Researcher: The target is the copper resistance protein CopC from Hyphomicrobiales.

Target sequence: MMKQVMMAGLIAGLLTGAARAHGETRMTTPADGATLDSAPETIELRFAEPSRVLNVQMAHRAGGANHTAKLDLPTRAPVETLVLEPDFMGAGAYRFSYRALGTDGHVMTGSFSFTVSGE

Starting minibinder: MDPEDMSIDDLLIALQDLAMKFDLSGGKRDKKAVKRAKRLLKVLKRHIAFEGENKEVFENAYDYFKKKLQ

Modeller: Nothing here is measured: the structures and all effects on binding are computed predictions.

Researcher: With the starting binder as the reference, what do the replacements D9L, I13Y and Y64S do together?

Modeller: They underperform badly in silico. In the reference, D9 on helix 1 forms salt bridges with the target's R52 and R76, and I13 rests against its L54, N55 and R99. Y64, on helix 3, lies against target H106. The variant has no reliable placement, and no single replacement can be blamed.

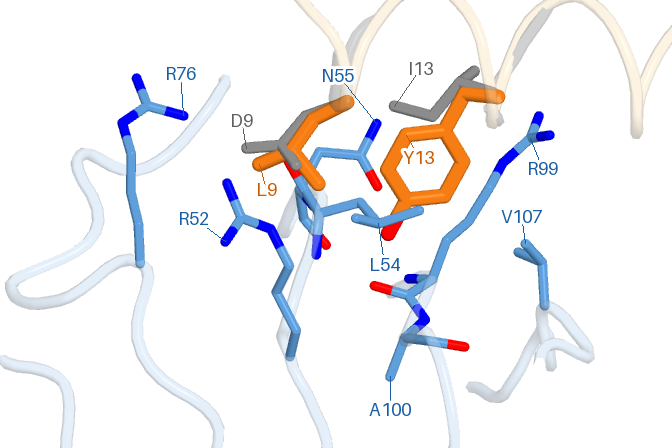
I13Y and D9L on the earlier pose near target R52, L54, R76 and R99, with old side chains gray, new ones orange and target residues blue. Each close-up shows one of several predicted models, with close polar atoms joined by dashes; only those that persist from model to model count as bonds in the text.

Researcher: What about Q16F on helix 1?

Modeller: It is predicted to bind far worse. Q16 hydrogen-bonds to the target's R99, T109 and V107 backbone. A phenyl ring cannot make those bonds and needs more room, which may be why no convincing complex emerges.

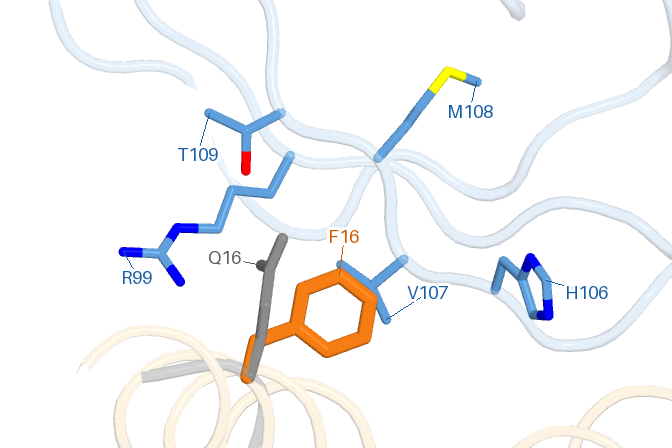
Q16F on the earlier pose, with target R99, V107 and T109.

Researcher: And N54D on the binder's helix 3?

Modeller: The prediction is about level, so the reference stays. The asparagine only grazes target R52 and P78, while aspartate forms a salt bridge with R52. Perhaps an exposed charge pair gains little over contact with water.

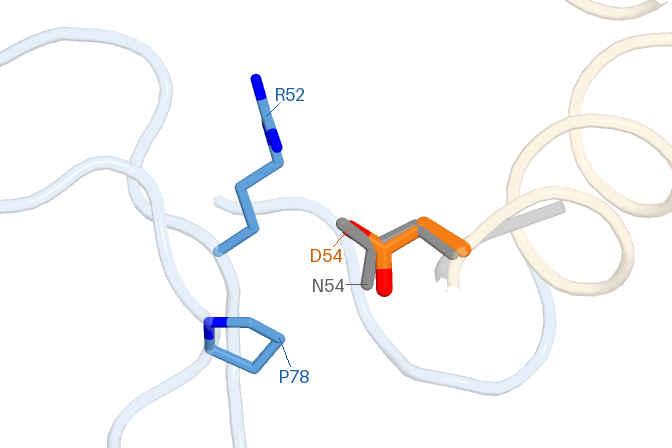
N54D beside target R52 and P78.

Researcher: How does D9Q fare?

Modeller: It comes out far behind in the prediction. Glutamine stays polar but drops the charge that pairs with target R52 and R76, and the binder finds no dependable position. Those arginines appear to need an acidic partner.

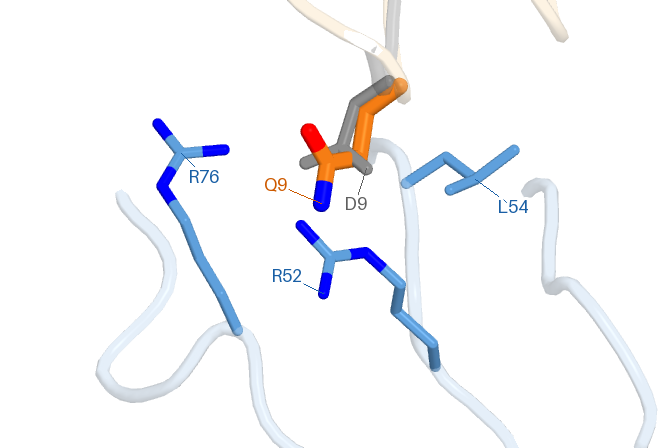
D9Q on the earlier pose, with target R52, L54 and R76.

Researcher: What happens with I13S?

Modeller: Predicted binding is far worse, with no trustworthy pose. Serine is probably too small and polar to replace isoleucine's cover over target L54 and the neighbouring N55 and R99.

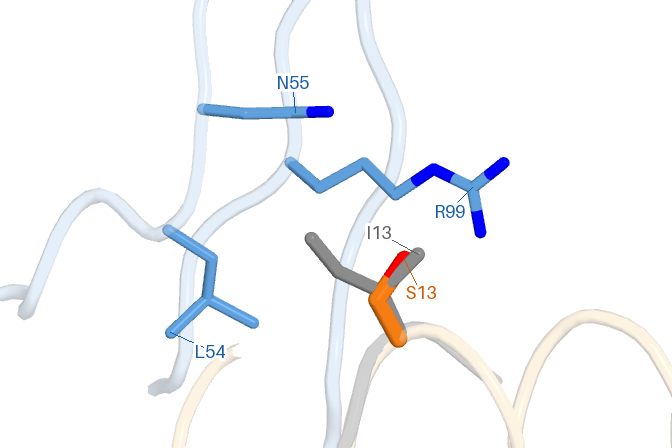
I13S on the earlier pose, with target L54, N55 and R99.

Researcher: And F58Q on helix 3?

Modeller: It underperforms by a wide margin in silico. The phenylalanine lies against target R52 and L101, whereas glutamine keeps no lasting contact with the target. That patch seems to favor a nonpolar surface.

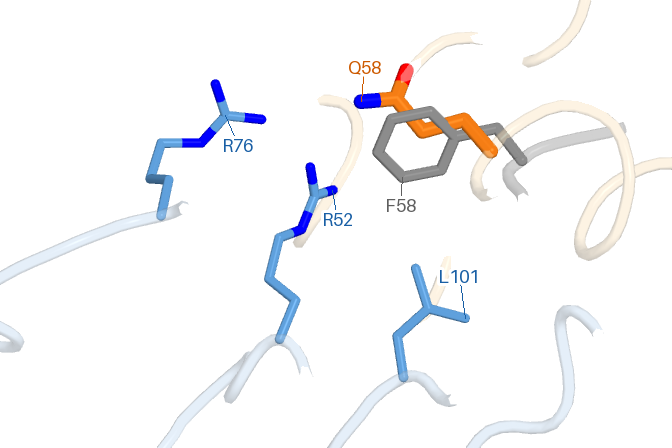
F58Q near target R52, R76 and L101.

Researcher: What does F58Y do there?

Modeller: It comes out behind in the prediction. Tyrosine still meets target L101 and hydrogen-bonds to R52, but binder Q16 loses its bond to target R99. The hydroxyl may shift the fit, so an added hydrogen bond need not be a gain.

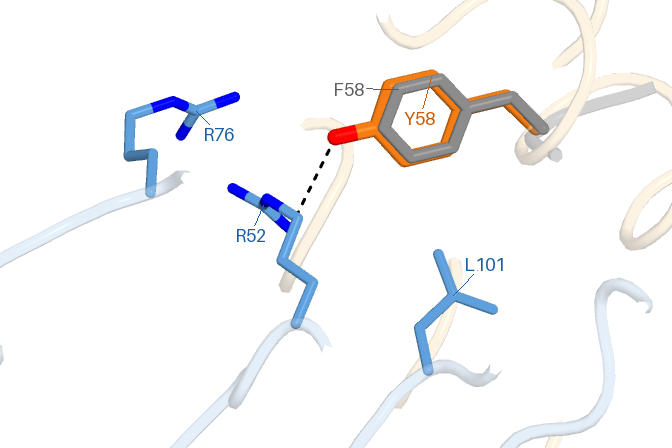
F58Y near target R52, R76 and L101.

Researcher: How about Y64V?

Modeller: It outperforms the reference in silico and takes its place. Tyrosine touches target H106, while valine nestles against both G105 and H106. Glycine has no side chain, so a compact nonpolar group can plausibly sit close to this strand's backbone.

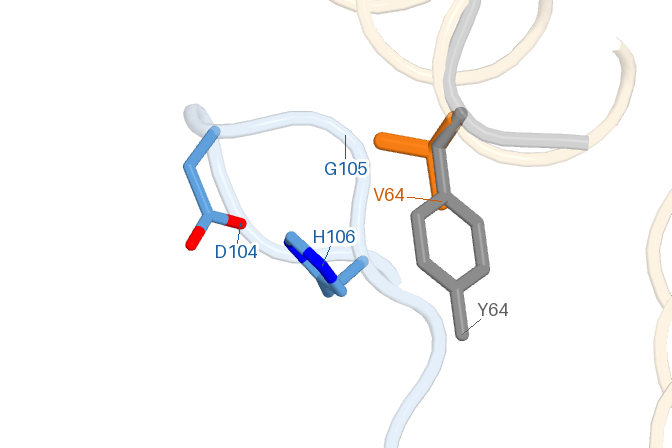
Y64V beside target D104, G105 and H106.

Researcher: With V64 carried forward, what do M20E, G52P and V57L give?

Modeller: The prediction is essentially unchanged, and none is kept. On helix 1, M20 has no stable contact and E20 only brushes target T109. The binder's loop position 52 makes no lasting contact either way. On helix 3, L57 keeps valine's contacts with target L101 and T103 and reaches R52. Binder A61 gains target L101 while N60 stops leaning on D104, so gains and losses may cancel.

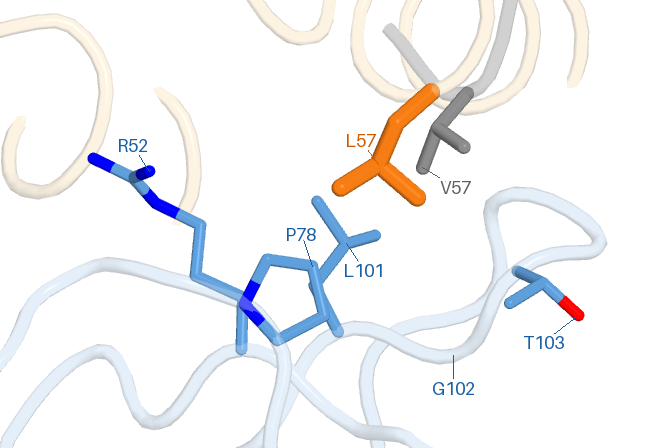
V57L with target R52, L101 and T103.

Researcher: And D9E, I13V and F65K together?

Modeller: They fall far behind in the prediction, without a credible complex. Glutamate keeps the charge facing the target's arginines, valine trims the side chain over its L54, and lysine puts a charge where helix 3's F65 meets its V107. Lost nonpolar contact is a plausible cause, but this step cannot separate the replacements.

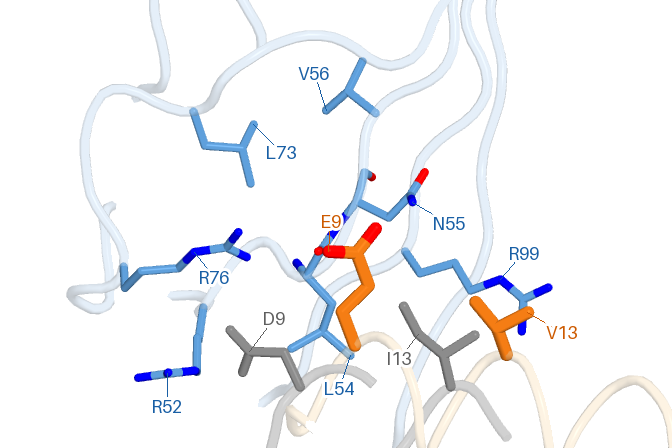
D9E and I13V on the earlier pose, with target R52, L54, R76 and R99.

Researcher: What about A61Q?

Modeller: It is predicted to bind far worse, and its placement is unresolved. A61 on helix 3 sits against target G105, where there is probably too little room for glutamine.

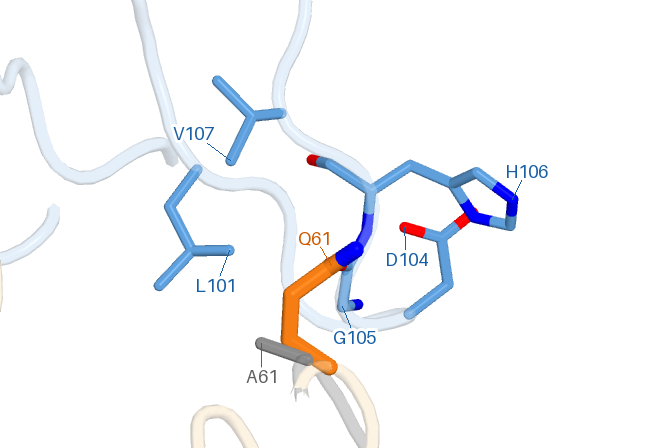
A61Q on the earlier pose, with target L101, G105 and V107.

Researcher: How does F58Y behave alongside V64?

Modeller: It again underperforms in silico. Tyrosine keeps target L101 and hydrogen-bonds to R52, but this time no loss shows elsewhere, so the Q16 bond cannot be the general explanation. The hydroxyl may be costly to bury, though the contacts do not settle it.

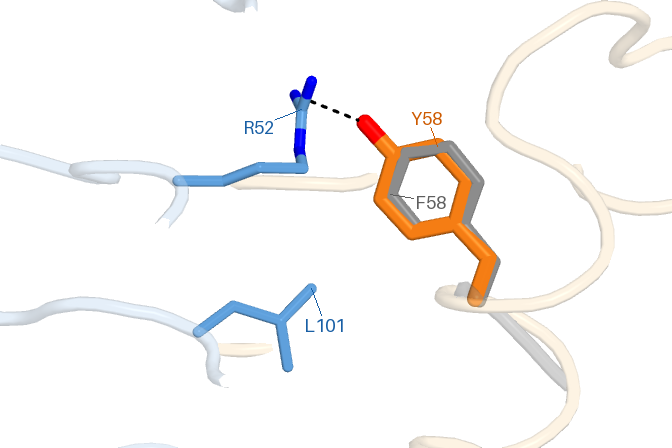
F58Y near target R52 and L101, with the old binder laid onto the new pose.

Researcher: What comes of D9N, I13Y and N54Q in the binder?

Modeller: The variant comes out far behind in the prediction and has no reliable pose. Asparagine removes the charge facing target R52 and R76, tyrosine adds bulk over target L54, and glutamine lengthens a peripheral side chain. The charge loss echoes D9Q, but its share is unknown.

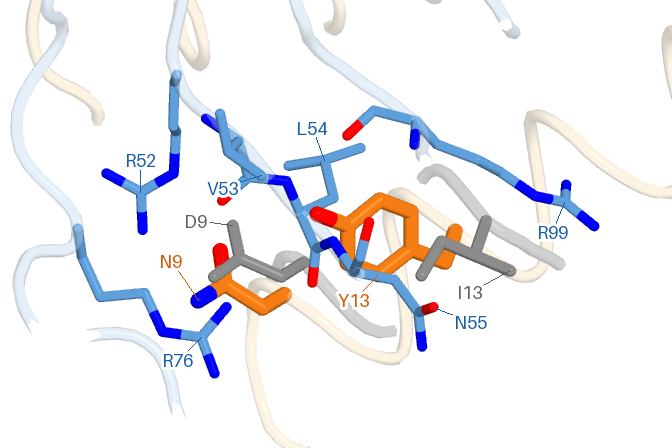
I13Y and D9N on the earlier pose, with target R52, L54, R76 and R99.

Researcher: And V64Q?

Modeller: It is predicted to bind worse. Glutamine hydrogen-bonds to the backbone of target D104 but gives up valine's contact with G105 and H106. The close nonpolar fit seems to be worth more.

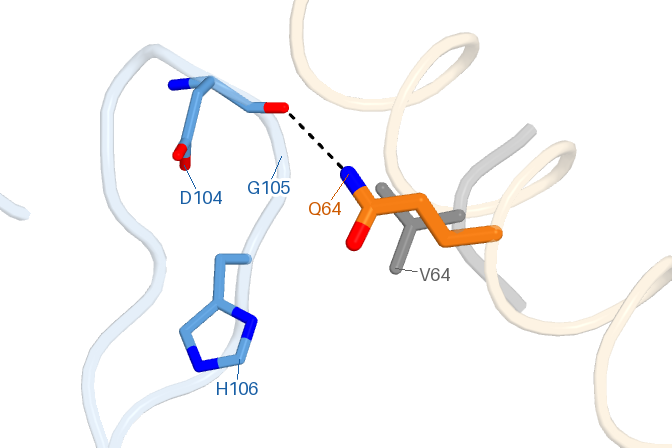
V64Q beside target D104, G105 and H106.

Researcher: What about F58Y, N60E and V64I, all on helix 3?

Modeller: The combination underperforms heavily in silico, with no convincing placement. N60 hydrogen-bonds to the target's T103 backbone and touches D104, which could repel a glutamate. Isoleucine adds bulk by target G105, and F58Y is already unfavorable alone. Their contributions cannot be untangled.

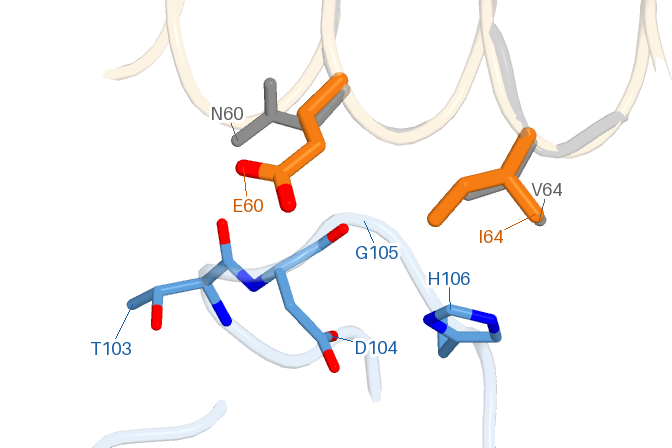
V64I and N60E on the earlier pose, with target T103, D104, G105 and H106.

Researcher: How do D9E, D17N and F58L compare?

Modeller: They come out about even in the prediction, so the reference stands. E9 keeps the salt bridges to target R52 and R76 and the contact with L54. At position 17 on helix 1, a salt bridge to target R99 becomes a hydrogen bond, and L58 only skims target R52 and L101. Since E9 is tolerated here, I13V or F65K is the likelier trouble in its earlier combination.

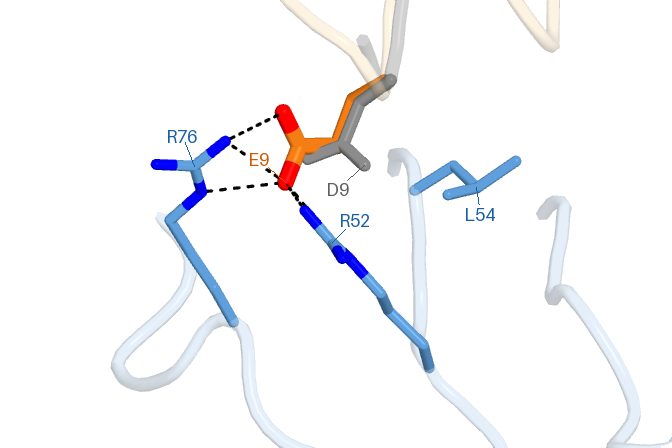
D9E with target R52, L54 and R76.

Researcher: And A14L, M20E and N60K?

Modeller: Together they come out ahead in the prediction and become the reference. Position 14 on helix 1 has no stable target contact before or after. Unlike methionine, E20 forms a salt bridge with target R99 and a hydrogen bond with T109, while binder Q16 loses its bonds to R99 and the V107 backbone. K60 gives up the bond to target T103 but stays against D104, whose charge may suit it, although no salt bridge appears. No replacement can take sole credit, particularly as M20E also appears in a level step.

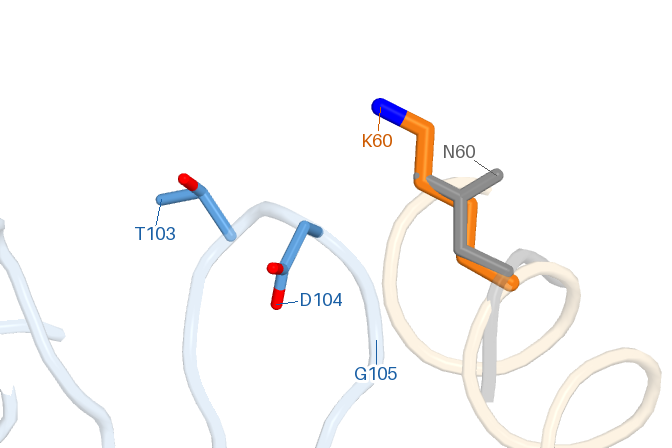
N60K beside target T103, D104 and G105.

Researcher: Which design is best overall?

Modeller: The one carrying A14L, M20E, N60K and Y64V. It far outperforms the start in silico, with a confidently modelled interface.

Final sequence: MDPEDMSIDDLLILLQDLAEKFDLSGGKRDKKAVKRAKRLLKVLKRHIAFEGENKEVFEKAYDVFKKKLQ

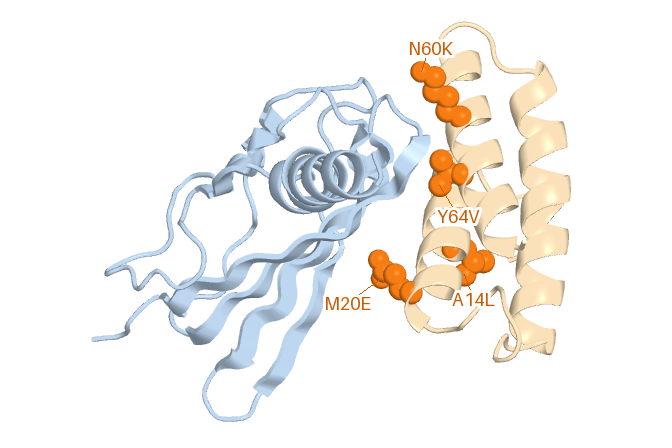
The final complex, with the target pale blue, the binder pale orange and side chains that differ from the start as orange spheres.

Researcher: What does this target want from a binder?

Modeller: On helix 1, the predictions favor an acid at position 9, facing target R52 and R76, with L12 and I13 covering target L54. Q16 lies against target R99 and V107, and D17 and E20 pair with R99, although asparagine at 17 is tolerated in combination.

On helix 3, they favor nonpolar side chains sized to the target's strands: V57 and F58 over L101, a small A61 and compact V64 at G105 and H106, and F65 on V107. K60 beside target D104 is supported only as part of a combination.

They argue against neutralizing position 9, serine at 13, phenylalanine at 16, tyrosine at 58, and glutamine at 58, 61 or 64. On this surface, an extra polar contact is not predicted to repay the loss of a close nonpolar fit.